# A minibinder against a Bacillaceae GIY-YIG protein

An isoleucine just after the N-terminal methionine marks this site on the target, a GIY-YIG domain-containing protein from Bacillaceae. The site also takes in the rest of the N-terminal loop and a nearby strand. All structures and binding outcomes here were computed rather than measured, and they may be mistaken.

Target sequence: MIQEFQTPPAHHLYYAIFLLIEKECEVEIGKLGTYSFQRGVYVYVGSAKRNLKKRIERHICIEKKKRWHMDYIRPYGTILKIITYDDSLSECELAGKFIAKGKILVPRMGSSDCKCPSHFIYLGTPALPLTDEYIKSFNYK

Starting binder, 78 residues: GEKENVLINVEAYAPEIRKAETEEELRKVLRIIAEEFKSLKKEGYKVYLFFPKDAKDFEKGKFSFEEVEKILEELLKE

In the starting model, the binder's first strand ran along the target strand, with binder Asn5, Leu7 and Asn9 making backbone hydrogen bonds to target Thr84, Ile82 and Leu80, respectively. The binder's second strand and fourth helix met the target's N-terminal loop. Each design was made from, and compared with, the template, meaning the best design up to that point.

## The second strand and the target's N-terminus

Phe51Ala removed an aromatic ring from the loop after the binder's second strand, where it had rested on target Ile2. Compared with the starting template, the mutation was predicted to enhance affinity. Ala51 made a backbone hydrogen bond with target Gln3, and binder Val10 now met target Ile2. Binder Glu43 and Tyr45 reached target Lys141, while binder Phe50 left target Ile60. Removing the ring may have let the two backbones draw close enough to pair. This design became the template.

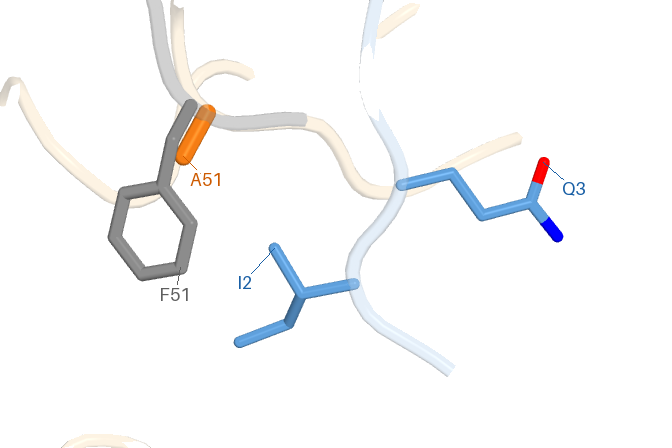
Phe51Ala beside target Ile2 and Gln3, with the old side chain in gray, the new one in orange and target residues in blue. In every panel, a dashed line is a polar contact in that particular model; the text counts only contacts that most of the models share.

Phe50Tyr/Glu69Arg changed two binder positions. Phe50, in the second strand, had touched target Ile82, while Glu69, in the fourth helix, had lain against target Met1 and Ile2 and hydrogen-bonded to their backbone. Checked in silico, the pair looked like a downgrade and was dropped. Tyr50 shifted to target Glu4 and Phe5, and Arg69 kept only its packing against target Ile2. Binder Asn5, Leu7 and Pro52 also lost packing contacts. Losing the glutamate's hydrogen bonds was a plausible cause, though this design could not separate the mutations.

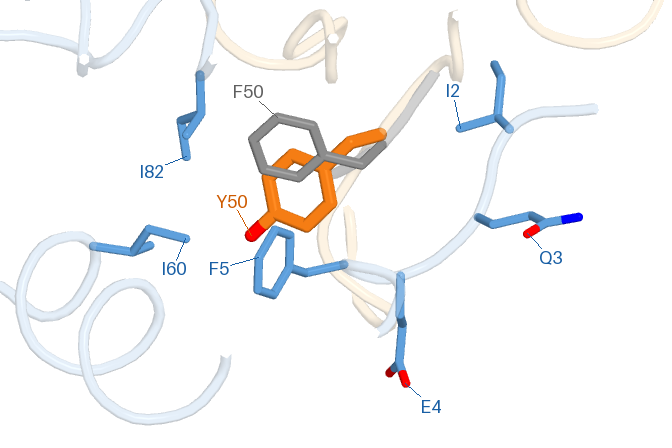
Phe50Tyr with target Glu4, Phe5, Ile60 and Ile82.

Pro52Trp put a large aromatic group in place of a binder loop proline that had sat against target Ile60. It rendered the binder less potent at binding in the prediction and was not kept. Trp52 still reached that isoleucine, but binder Tyr48 lost target Gln6 and binder Phe50 lost target Ile82. The added bulk, or the loss of proline's rigidity, may have unsettled the preceding strand.

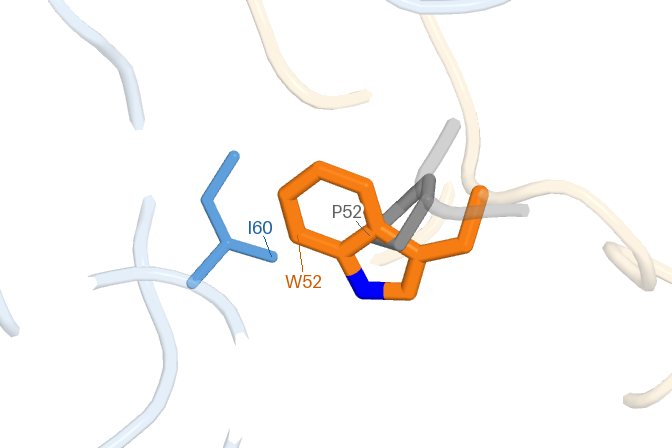
Pro52Trp with target Ile60.

Phe50Trp enlarged the binder ring that had touched target Ile82. Relative to the template, modelled binding was about unchanged, so Phe50 stayed. Trp50 spread across target Glu4, Phe5, Ile60 and Ile82, but binder Glu43 and Tyr45 lost target Lys141, and binder Tyr48 lost target Gln6. The broader local packing may have been offset by those losses.

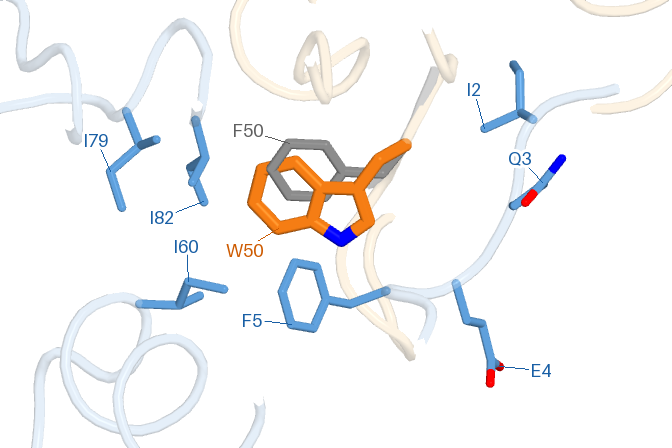
Phe50Trp with target Glu4, Phe5, Ile60 and Ile82.

Glu69Ile replaced only the binder glutamate that had hydrogen-bonded to the backbone of target Met1 and Ile2. With this mutation applied, binding was expected to weaken, and Glu69 was retained. Ile69 touched target Ile2 without hydrogen bonding, and binder Tyr45, Pro52 and Phe65 lost packing contacts. A carboxylate can accept hydrogen bonds from backbone nitrogens and complement a positively charged N-terminus. Neither isoleucine nor arginine has a side chain that can, which may explain why both designs lacking Glu69 fell behind.

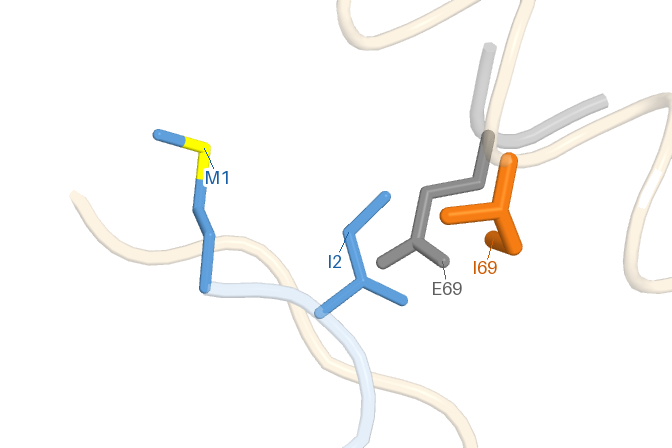
Glu69Ile with target Met1 and Ile2.

## The first two helices and the paired strands

Ile32Thr put a smaller, polar residue in the binder's second helix, where isoleucine had leaned on target Pro129. Compared with the template, it was predicted to preserve affinity, and it was not carried forward. Thr32 only grazed target Leu130, Thr131 and Asp132, while binder Glu43 gained a salt bridge with target Lys141. Either the proline contact mattered little or the salt bridge made up for it.

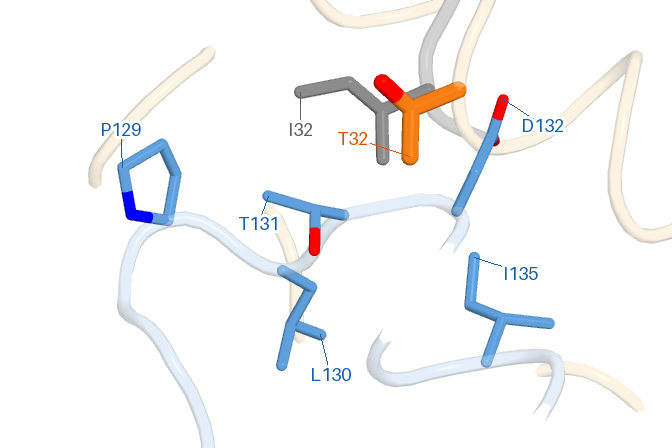
Ile32Thr with target Pro129, Leu130, Thr131 and Asp132.

Asn9Asp/Leu49Val altered both binder strands. Asn9 had paired with target Leu80 and used its side chain to hydrogen-bond to the backbone of target Ile79. Leu49 had paired with target Gln3 and rested on target Ile2. In silico, this looked like a large downgrade, and the template stood. The design could not be placed reliably on the target, so its contacts were unknown. Aspartate lacks asparagine's side-chain hydrogen-bond donor and adds a charge, while valine has less reach than leucine. Either change, or both, could have been responsible.

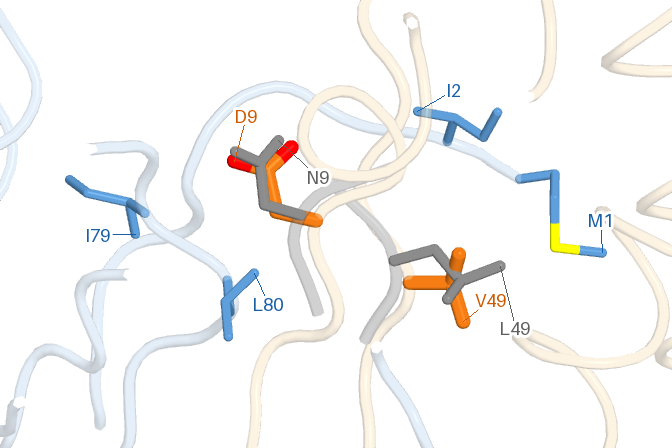
Asn9Asp/Leu49Val laid onto the template's pose, with target Met1, Ile2, Ile79 and Leu80.

Val10Leu lengthened a side chain in the binder's first helix that had touched target Ile2. It made the binder less potent at binding in the model and was set aside. Leu10 still met that isoleucine, and binder Phe50 gained target Ile60. However, binder Pro52 left target Ile60, and binder Glu69 no longer lay against target Met1. The longer side chain may have crowded the target's N-terminus.

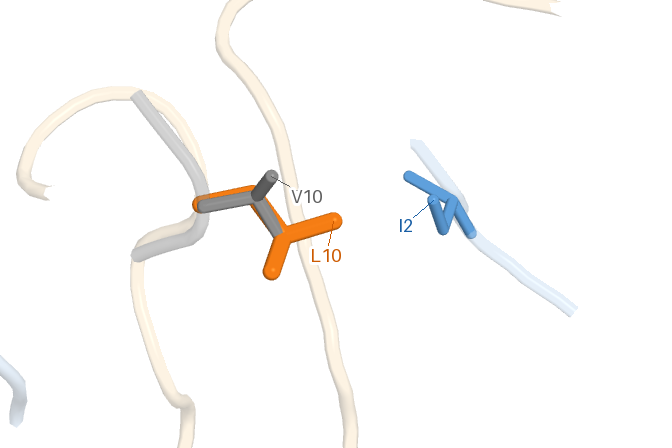
Val10Leu with target Ile2.

Glu16Ala/Tyr48Phe removed a charge from the binder's first helix and a hydroxyl from its second strand. Glu16 had made no lasting contact with the target, and Tyr48 had rested on target Gln6. Relative to the template, predicted binding improved. Neither new residue touched the target consistently. Binder Phe50 regained target Ile60, and binder Glu43 lost its backbone hydrogen bond to target Lys141. These contacts did not clearly explain the gain, and neither mutation could be credited alone. Both entered the template.

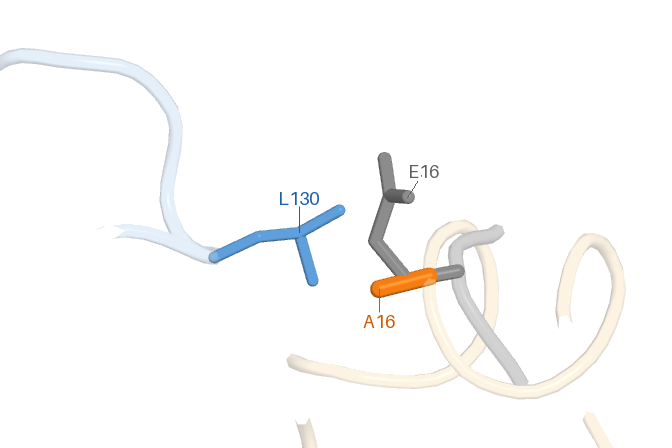
Glu16Ala with target Leu130.

## The fourth helix at target Met1

Glu73Arg reversed the charge of a binder residue that had lain against target Met1. With it applied, binding was expected to stay about the same, so Glu73 remained. Arg73 kept the methionine contact, while binder Phe50 moved from target Ile60 to Phe5. The contact probably relied more on the side chain's aliphatic stem than on its charge.

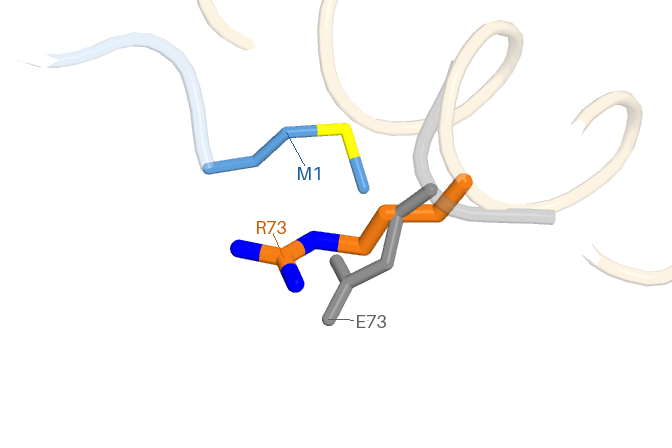
Glu73Arg with target Met1.

Phe48Leu/Glu73Asp shrank binder Phe48, which had no consistent partner, and binder Glu73, which had touched target Met1. Compared with the template, the pair was predicted to reduce affinity and was dropped. Leu48 also lacked a consistent partner, Asp73 still touched the methionine, and binder Phe50 added target Phe5. Aspartate's shorter stem might have packed less well, but the contacts showed no clear cause.

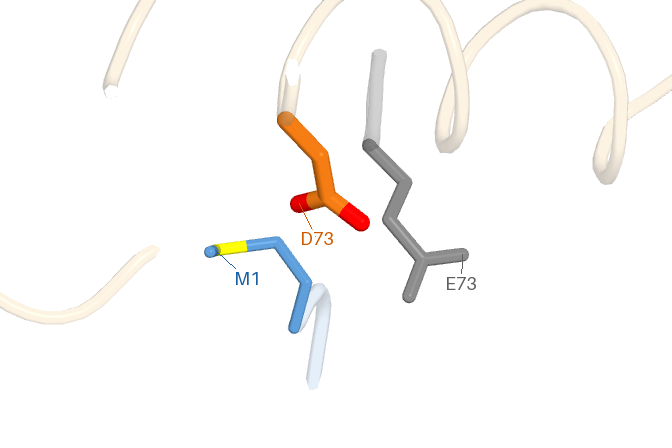
Glu73Asp with target Met1.

## The first strand at target Phe5 and Ile82

Leu7Tyr introduced an aromatic ring into the binder's first strand, where leucine had touched target Phe5 and Ile82 and paired with the latter's backbone. Checked in silico, it looked like an upgrade. Tyr7 kept those interactions and extended to target Thr84, while binder Phe50 gained target Phe5. Wider coverage of the strand may have helped, as may a polar group at this position. This design became the template.

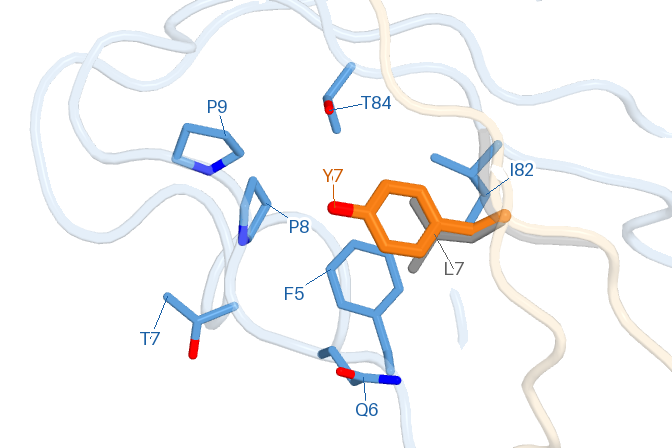
Leu7Tyr with target Phe5, Ile82 and Thr84.

Tyr7Asn/Phe48Leu replaced two binder rings. Tyr7 had covered target Phe5, Ile82 and Thr84, and Phe48 had come to rest on target Gln6 in this template. The pair left the binder neither more nor less potent in the prediction and was not adopted. Leu48 had no lasting contact. Asn7 lost target Thr84, kept the other interactions and added a side-chain hydrogen bond to the backbone of target Ile82, which may have compensated for the missing ring. Because Phe48Leu was tolerated here, Glu73Asp became the likelier cause of the earlier decline, although the backgrounds differed.

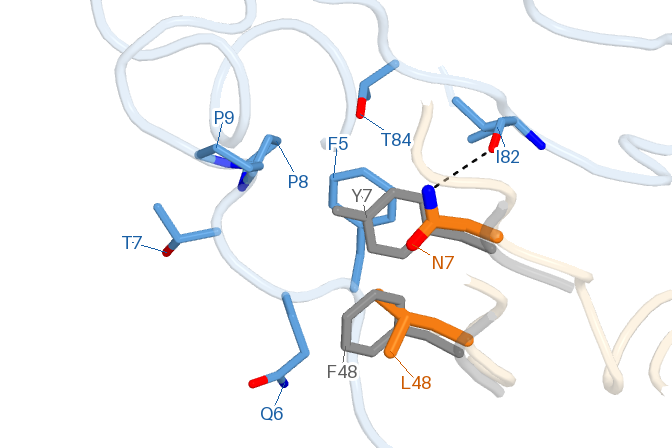
Tyr7Asn/Phe48Leu with target Phe5, Gln6, Ile82 and Thr84.

## Contacts around the target's two termini

Leu72Ile moved the branch point of a side chain in the binder's fourth helix that had rested on target Ile2. Relative to the template, computed binding held about level, and Leu72 stayed. Ile72 only brushed the target isoleucine. Other binder residues around it, including Val10 and Glu69, may have provided enough cover.

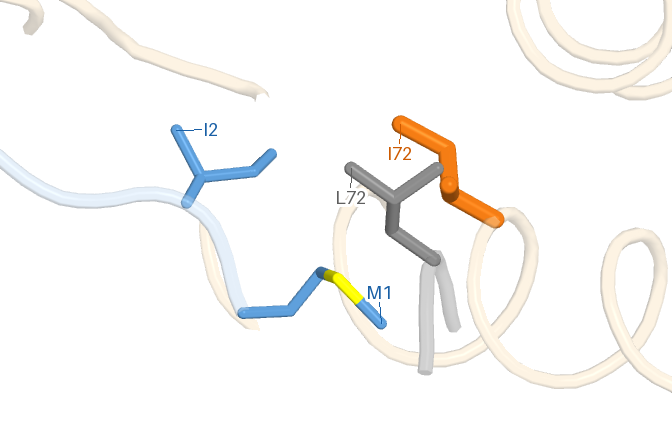
Leu72Ile with target Met1 and Ile2.

Pro15Asp added a charge to the binder's first helix, at a position with no persistent target contact. With this mutation, binding was expected to remain much as it was, and the template was retained. Asp15 found no regular partner either, which probably explained the lack of effect.

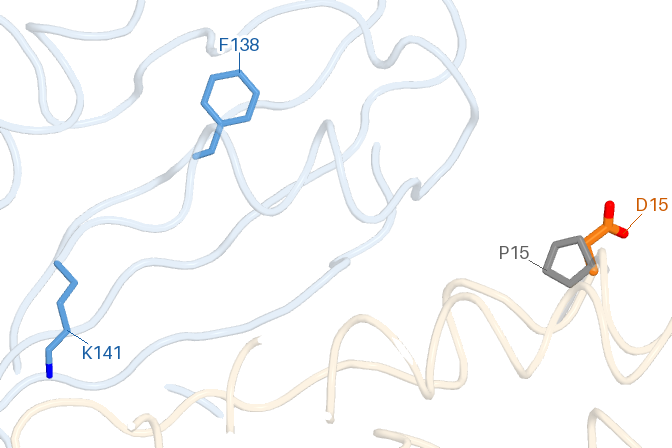
Pro15Asp with target Phe138 and Lys141.

Glu4Arg reversed a charge in the binder's first strand, where glutamate had lain against target Tyr85. Compared with the template, it was predicted to preserve affinity, and it was not taken up. Arg4 kept the tyrosine contact, touched target Lys141 and hydrogen-bonded to that residue's backbone. Binder Tyr7 also gained a hydrogen bond to the backbone of target Gln6. Competition from water may have left these added bonds worth little.

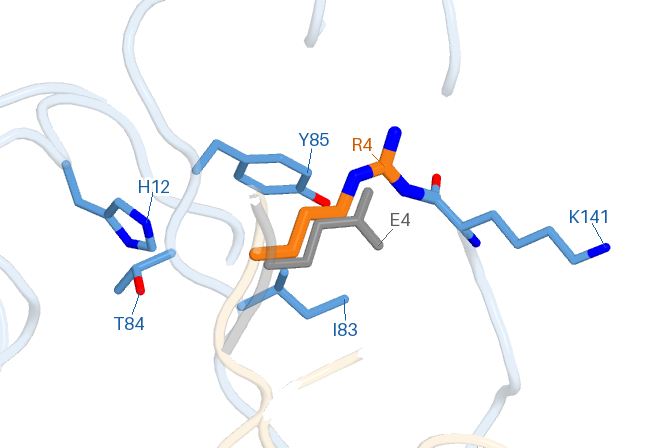
Binder Glu4Arg with target Tyr85 and Lys141.

Lys53His changed a binder loop residue that had leaned on target Glu4. In silico it looked like a wash, so Lys53 stayed. His53 kept the contact and added a hydrogen bond to the glutamate, perhaps only replacing the charge attraction that lysine had offered.

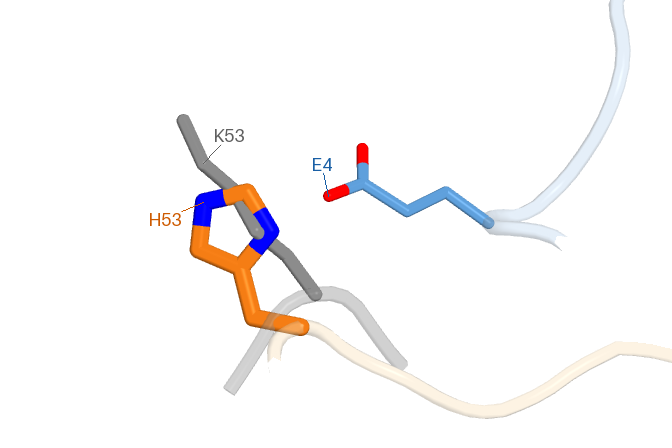
Lys53His with target Glu4.

## The whole interface

The best design carried Leu7Tyr/Glu16Ala/Tyr48Phe/Phe51Ala. It was predicted to bind far better than the starting binder, and its interface was modelled with confidence.

Best binder sequence: GEKENVYINVEAYAPAIRKAETEEELRKVLRIIAEEFKSLKKEGYKVFLFAPKDAKDFEKGKFSFEEVEKILEELLKE

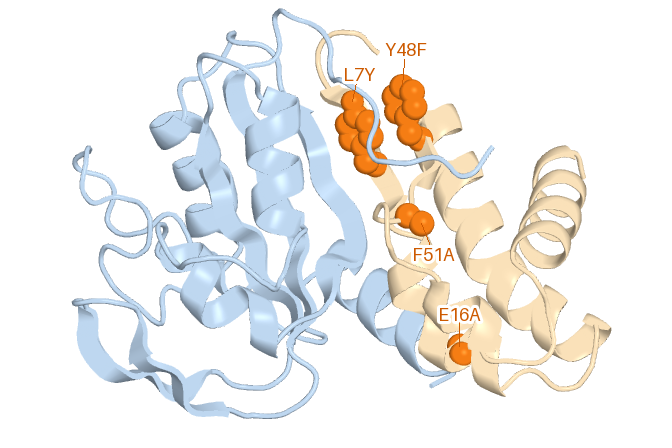
The whole complex, with the target in pale blue, the binder in pale orange and the side chains that differ from the start as orange spheres.

The predictions favored a binder that paired with the target's backbone in two places: binder Asn5, Tyr7 and Asn9 along target Thr84, Ile82 and Leu80, and binder Leu49 and Ala51 at target Gln3. Binder position 51 did better with a small side chain than with a ring. Position 7 preferred tyrosine to leucine, with asparagine a possible alternative seen only alongside another mutation.

At the target's N-terminus, the models favored binder Glu69 to hydrogen-bond to the backbone, a compact Val10 against target Ile2, and probably a long side chain of either charge at binder position 73 against target Met1. Over target Ile60 and Ile82, phenylalanine or tryptophan served at binder position 50, with proline at 52. The mutations tried at binder positions 4, 15, 32, 53 and 72 made little predicted difference, even when they added contacts. The predictions argued against extra bulk at binder positions 10 and 52, against removing the carboxylate at 69, and most strongly against combining Asn9Asp with Leu49Val.